The target was a cyclic-phosphate processing receiver domain-containing protein from Pseudomonadota.

Target sequence: MWLLIDDVRDLNADAIARTPEAGQRLLASGPWACLCLDHDLGTDQTGLDVLHWAIGHDCLPQRVQLVTTNLTARSKMAAALHAAGYNSADGLNFKHTDGVNS

Starting nanobody, numbered sequentially along its chain: EVQLVESGGGLVQPGGSLTLSCAASGFTISYRASAWYRQAPGKKRELVAGINWRGRPNYMDSVKGRFTISRDNAKNSVYLQMNSLRAEDTAVYYCAADPEDDWKGFYWGQGTLVTVSS

Predicted complex (target, then binder):
Amino acid sequence: MWLLIDDVRDLNADAIARTPEAGQRLLASGPWACLCLDHDLGTDQTGLDVLHWAIGHDCLPQRVQLVTTNLTARSKMAAALHAAGYNSADGLNFKHTDGVNS
Amino acid sequence: EVQLVESGGGLVQPGGSLTLSCAASGFTISYRASAWYRQAPGKKRELVAGINWRGRPNYMDSVKGRFTISRDNAKNSVYLQMNSLRAEDTAVYYCAADPEDDWKGFYWGQGTLVTVSS
């Protein structure tokens, strides 16, 4: 199950949120295998803000794909993912391998 | 090969209970997102209950307090305990899980039918 949070694009996903608030609600109603996340969502709240929110609410999927073309935003989002224990070989596709306890 | 096999479905009276089981093979269910979905005839498939990769459960509103999702790592299985069953719970129940190895979505079982009827 893929979740896309992107205000414009129609990428192939199982659910799409067009706003940060809809994205947060769908994240909380998971689980999702992958989050595809853009940075510019057309609002004051950005993809980086959604990412921080999801980490704080323990609903960030184990795989996160950054789909933003904004290189500065991508670097900030990547840093947040690394700080949360996610790793990537390409700076776009992030995965967390640490175990889950009950 | 990755397989998910559901069992435990059947006919039960309203107010009754059932336990659904989903046995995973070809991957370790521990540290993986897994979920139970259901689909009644003519309706869209809907999430019933899930466990995220960190082990946190989540439930749809209509089943909170009645259903419990759990995972048994030793048996490589995920369960759905369904209590206080209602006619509206009648559906085919599907187990879904993320094998995580190199796939971009959930794998799905074949489903098990739950019928709640007098």

All structures and outcomes described here were computed, and none was verified by measurement.

The first step gave the nanobody leucine in place of Ile51, which grazed target Pro31, and aspartate in place of Asn58, which hydrogen-bonded to the backbone of target Ser29 and Gly30. In predicted binding, the pair was a large step backward from the parent, the best design so far, and was dropped. No reliable pose emerged. Aspartate cannot donate hydrogen bonds as asparagine does, a possible cause that was not tested alone.

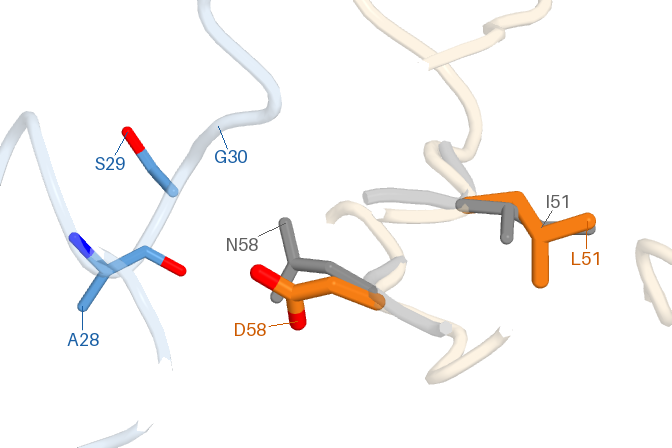
Leucine in place of Ile51 and aspartate in place of Asn58, overlaid on the parent's pose near target Ala28, Ser29 and Gly30, with old side chains gray, new ones orange and target residues blue. Only one of the repeated predictions is pictured each time, with dashes for its possible hydrogen bonds; the text goes by what most predictions agree on, which may be fewer bonds.

Next came asparagine in place of Tyr31, which lay against target Gly99 and Val100, and tyrosine in place of Phe106, which nestled among target Met1, Pro31, Trp32 and Ala33. Together they weakened predicted binding and were set aside. The pose was uncertain, and neither mutation could be singled out.

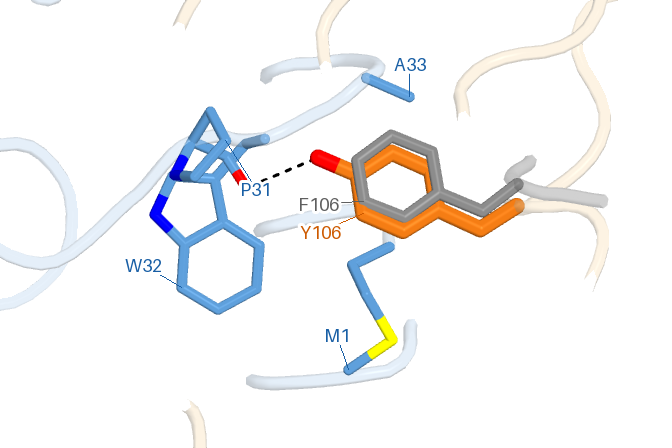
Tyrosine in place of Phe106, beside target Met1, Pro31, Trp32 and Ala33.

Asparagine in place of Tyr31 was then paired with alanine in place of Pro99, a CDR3 residue without lasting target contact. This variant probably bound more strongly, according to the model, and became the parent. Asn31 only brushed target Gln62 and Asp98, while binder Asp101 gained contact with target Lys95. Removing proline may have let the loop settle better, but either mutation could have been responsible.

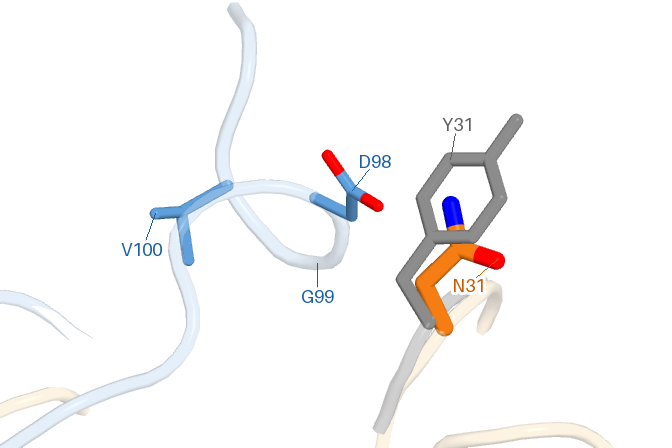
Asparagine in place of Tyr31, near target Asp98, Gly99 and Val100.

In CDR2, serine went in place of Trp53 and histidine in place of Arg56. Trp53 had hydrogen-bonded to the target's Leu60 backbone and covered its Pro61, Gln62 and His96; Arg56 had bonded to its His57 backbone and touched its Asp58. Bearing both mutations, the binder was predicted to bind far less strongly, and the parent stood. No dependable pose was found, perhaps because the shorter side chains could not span this surface.

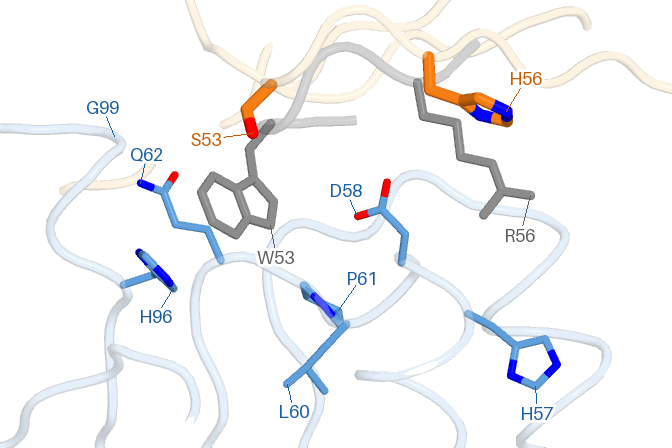
Serine in place of Trp53 and histidine in place of Arg56, overlaid on the parent's pose near target His57, Asp58, Leu60 and His96.

Tyrosine in place of Phe106 was next tried alone, at the patch formed by target Met1, Pro31, Trp32 and Ala33. In computed binding it was a large loss, and it was rejected. Tyr106 still touched Met1 and Ala33, but exchanged packing against Pro31 and Trp32 for a hydrogen bond to the Pro31 backbone. That bond apparently did not repay the cost of fitting a hydroxyl into a nonpolar site.

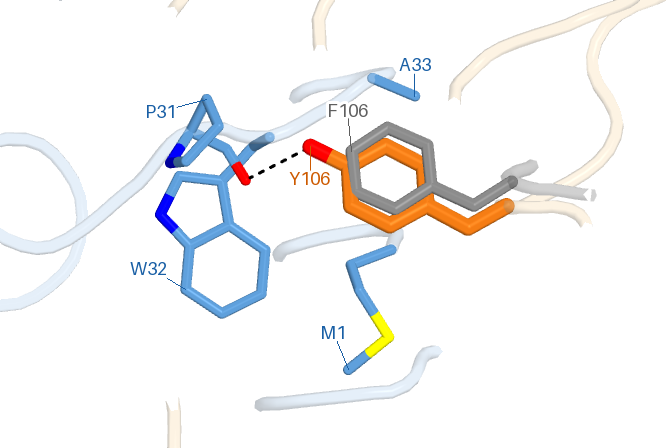
Tyrosine in place of Phe106, with target Met1, Pro31, Trp32 and Ala33.

Histidine in place of Asn31 altered a residue that only skimmed target Gln62 and Asp98. It left predicted binding about unchanged, so asparagine stayed. His31 rested on target Gly99, while binder CDR3 gained backbone hydrogen bonds to target Arg63 but lost packing through Trp103. These changes may have offset one another.

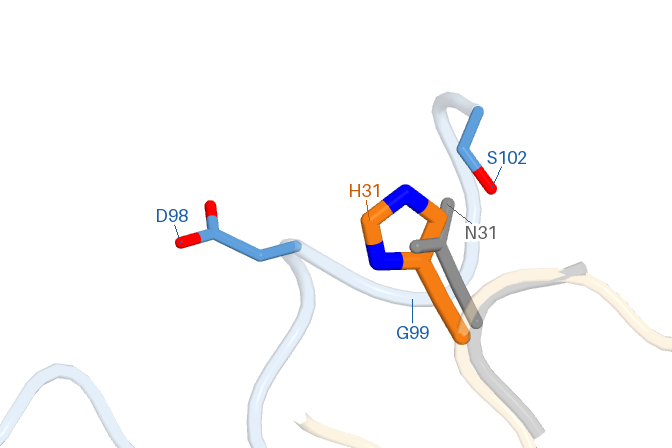
Histidine in place of Asn31, near target Asp98, Gly99 and Ser102.

The following step put tyrosine in place of Lys104, which scarcely reached target Trp2. The variant was expected to bind more strongly and became the parent. Tyr104 lay against target Trp2 and Cys34, hydrogen-bonded to Gln65 and made a backbone-to-backbone bond with Met1. A ring with a polar tip seemed to suit this mixed surface, outweighing a lost salt bridge between binder Asp101 and target Lys95.

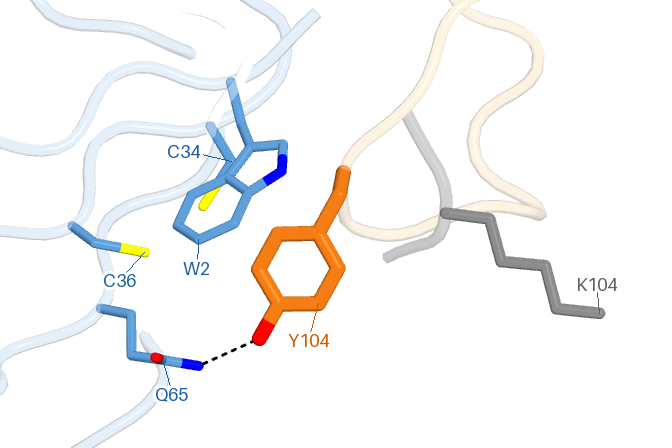
Tyrosine in place of Lys104, beside target Trp2, Cys34, Cys36 and Gln65.

Serine in place of Arg32 changed a CDR1 residue with no persistent target contact. With this mutation, the binder bound far less strongly in the model, so arginine was kept. The complex could not be placed reliably, and the contacts did not explain the loss. Arginine may have supported the shape of the binding loops.

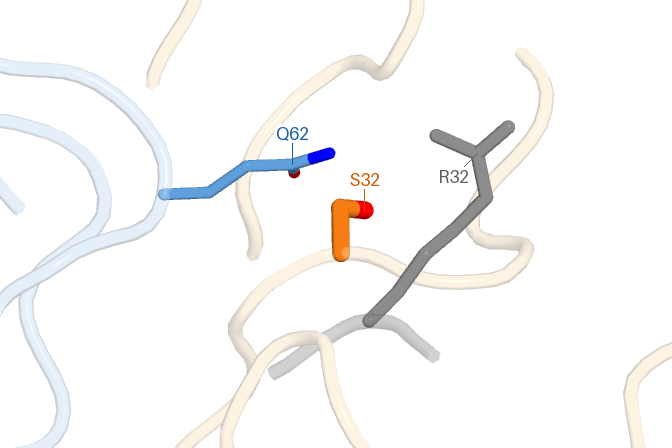
Serine in place of Arg32, near target Gln62.

The binder then received phenylalanine in place of Arg56, which engaged target His57 and Asp58, and glutamate in place of Asp98, which formed a salt bridge with target Arg63. For predicted binding this was a major setback, and both were discarded. No clear pose resulted. Phenylalanine lacks arginine's charge and hydrogen-bond donors, and glutamate may have reached too far for the bridge.

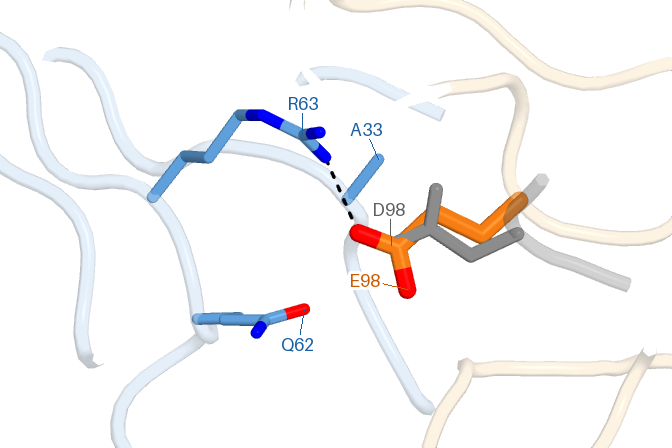
Glutamate in place of binder Asp98, near target Ala33, Gln62 and Arg63.

Arginine in place of Tyr104 revisited the contact with target Met1, Trp2, Cys34 and Gln65. It weakened modelled binding and was not retained. Arg104 barely reached Trp2, and binder Phe106 and Trp108 lost packing against target Trp32 and Met1, respectively. Like lysine, this flexible, positive side chain seemed a poor substitute for the ring.

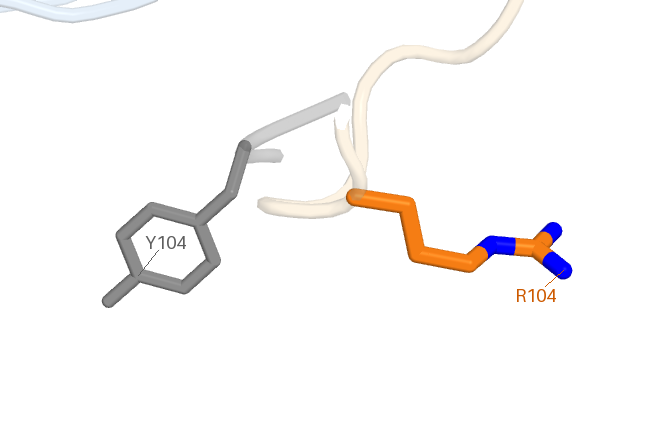
Arginine in place of Tyr104, with the parent overlaid on the variant's pose and no target residue near enough to draw.

Proline in place of binder Asp98, the partner of target Arg63, was combined with tyrosine in place of Trp103, which spanned target Cys34, Arg63, Asn93, Phe94 and Lys95. The variant was predicted to bind much less strongly and was dropped. Its pose was unresolved. The lost charge, a constrained backbone and the smaller ring could each have contributed.

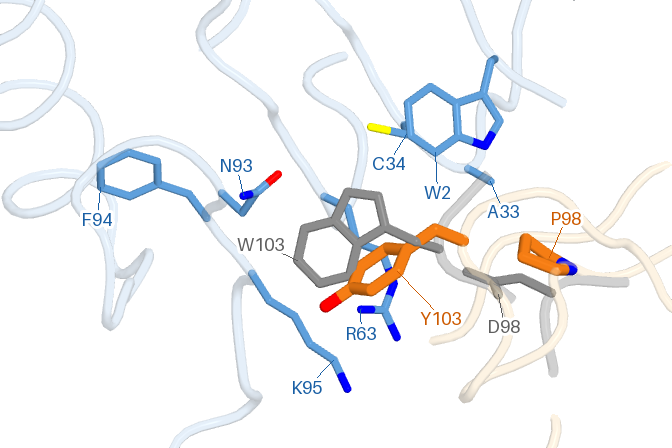
Proline in place of binder Asp98 and tyrosine in place of Trp103, near target Cys34, Arg63, Asn93 and Phe94.

Tyrosine in place of Trp103 was then tested alone against the same surface. Carrying it, the binder had lower predicted affinity, and tryptophan stayed. Tyr103 kept a backbone hydrogen bond to target Arg63 but lost the packing, suggesting that this site needed the broader indole ring. The milder loss implied that proline had added to the damage in the preceding step.

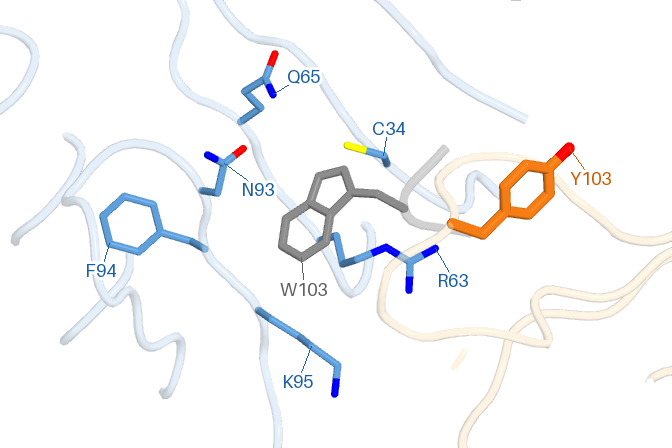
Tyrosine in place of Trp103, beside target Cys34, Arg63, Asn93, Phe94 and Lys95.

Tyrosine in place of Phe106, the ring on the target's Pro31 patch, returned in the parent that now carried Tyr104. In predicted binding it again fell far behind and was rejected. This time no trustworthy pose emerged, so the nearby change had apparently not made room for the hydroxyl.

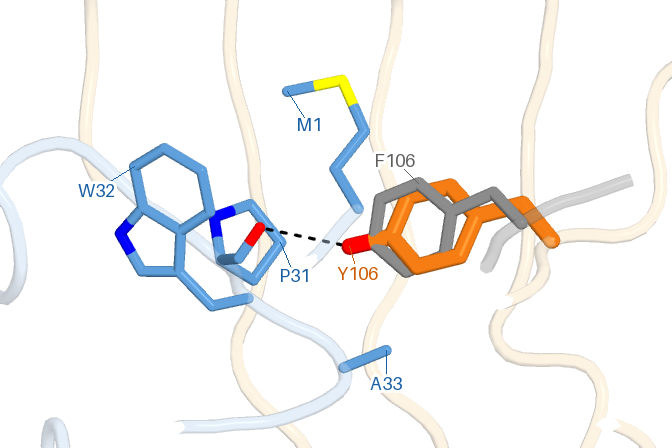
Tyrosine in place of Phe106, near target Met1, Pro31, Trp32 and Ala33.

Asparagine in place of Phe106 offered the same patch a small amide. It greatly weakened computed binding, and phenylalanine remained. The variant had no well-defined pose. Together with the tyrosine results, this suggested that the site favored a side chain both bulky and nonpolar.

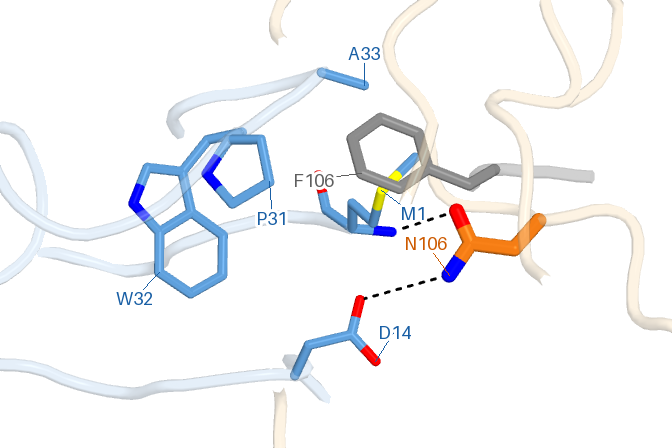
Asparagine in place of Phe106, near target Met1, Asp14, Pro31, Trp32 and Ala33.

Back in CDR2, tyrosine went in place of Asn52, which hydrogen-bonded to the backbone of target Asp58. By prediction, this variant probably bound more strongly, and it became the parent. Tyr52 bonded to the backbone of target Leu27, Ala28 and Gly30 and leaned on Gly30, Pro31 and Cys59. Its ring likely added packing while carrying the hydroxyl to backbone groups that asparagine had not reached.

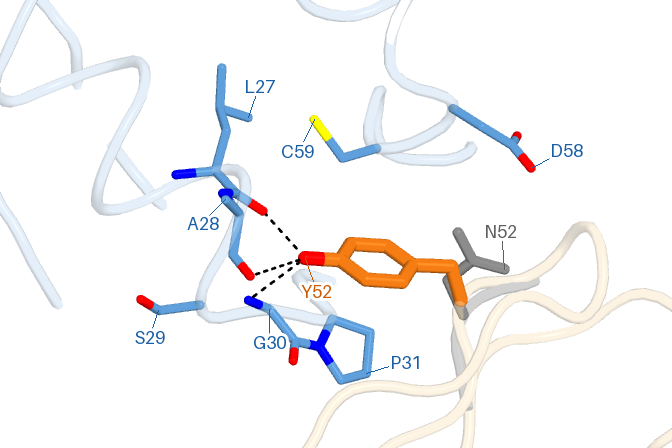
Tyrosine in place of Asn52, among target Leu27, Ala28, Gly30, Pro31, Asp58 and Cys59.

Valine in place of Ile29 shortened a CDR1 residue that made no regular contact with the target. With it, the binder's predicted affinity was essentially unchanged, and the parent was kept. Val29 also stayed clear of the target, which probably explained the tolerance.

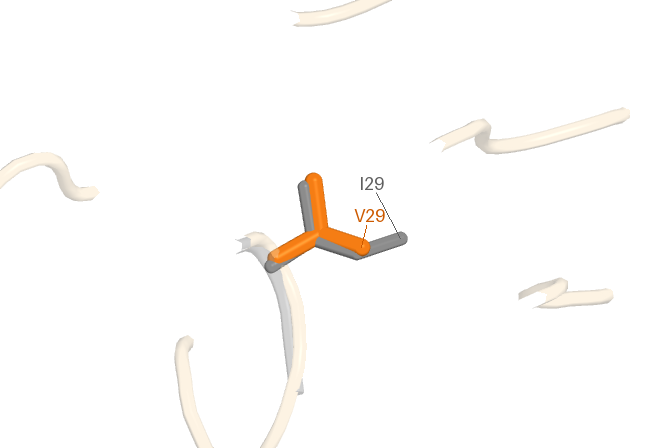
Valine in place of Ile29, with no target residue near enough to draw.

Another step put tryptophan in place of Tyr52, which bonded to the target backbone around Ala28, and tryptophan in place of Glu100, which formed a salt bridge with target Lys95. In modelled binding the pair was a step backward and was not adopted. Trp52 packed against target Leu27, Gly30, Pro31, Cys59 and Pro61, and Trp100 against target Gln62, Lys95 and Val100. The added packing apparently failed to replace the lost hydrogen bonds and salt bridge, though each mutation's share was unknown.

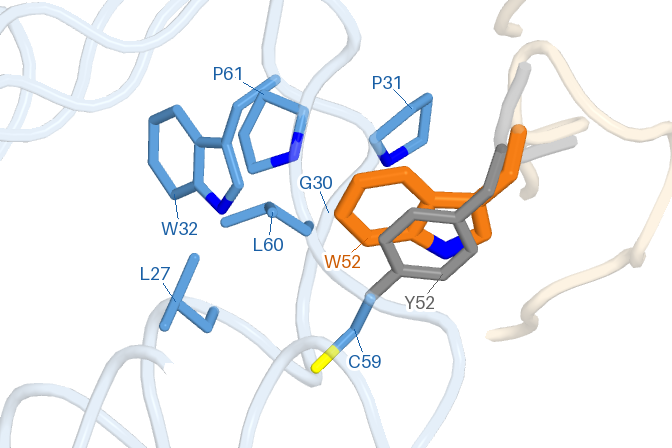
Tryptophan in place of Tyr52, among target Leu27, Gly30, Pro31, Cys59 and Pro61.

Leucine in place of Tyr52, at the same target backbone site, was paired with tyrosine in place of Trp103, which covered target Cys34, Arg63, Asn93 and Phe94. The variant was expected to bind far less strongly and was discarded. It had no reliable pose. Tyr103 alone had cost less in an earlier parent, so losing the ring and hydroxyl at position 52 probably added to the harm.

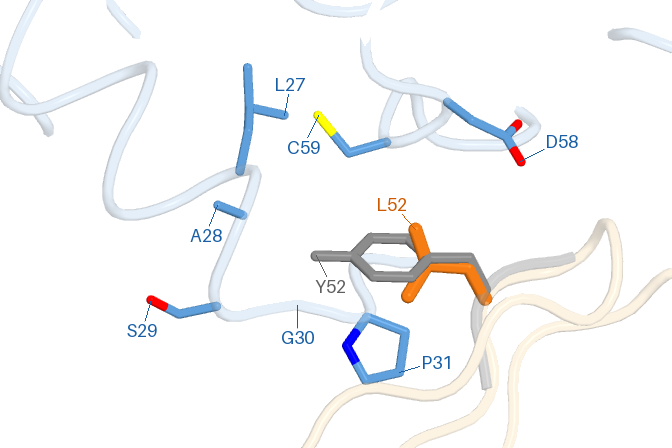
Leucine in place of Tyr52, near target Leu27, Ala28, Gly30, Pro31 and Cys59.

The best design carried asparagine in place of Tyr31, tyrosine in place of Asn52, alanine in place of Pro99 and tyrosine in place of Lys104. It was predicted to bind far more strongly than the starting nanobody, with a confidently modelled interface.

Final sequence: EVQLVESGGGLVQPGGSLTLSCAASGFTISNRASAWYRQAPGKKRELVAGIYWRGRPNYMDSVKGRFTISRDNAKNSVYLQMNSLRAEDTAVYYCAADAEDDWYGFYWGQGTLVTVSS

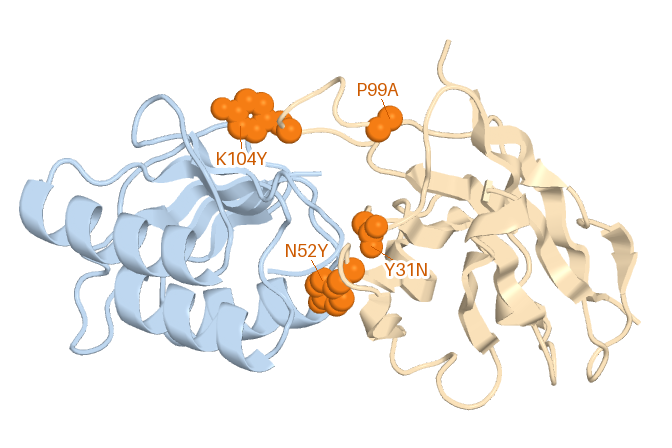
The final complex, with the target pale blue, the binder pale orange and the side chains that differ from the start as orange spheres.

The predictions favored a binder whose aromatic side chains each matched their site. In CDR3, this meant nonpolar Phe106 on target Met1, Pro31, Trp32 and Ala33, broad Trp103 across target Cys34, Arg63, Asn93 and Phe94, and Tyr104 reaching target Trp2 and Gln65. In CDR2, it meant Tyr52, which combined packing with hydrogen bonds to the target backbone. Binder Trp53, Arg56 and Asn58, and the salt bridges from binder Asp98 and Glu100 to target Arg63 and Lys95, also seemed worth keeping, although they were changed only alongside other mutations. The predictions disfavored polar groups at binder position 106, a smaller ring at 103, a flexible positive side chain at 104, and serine in place of Arg32, even though that arginine made no lasting contact with the target.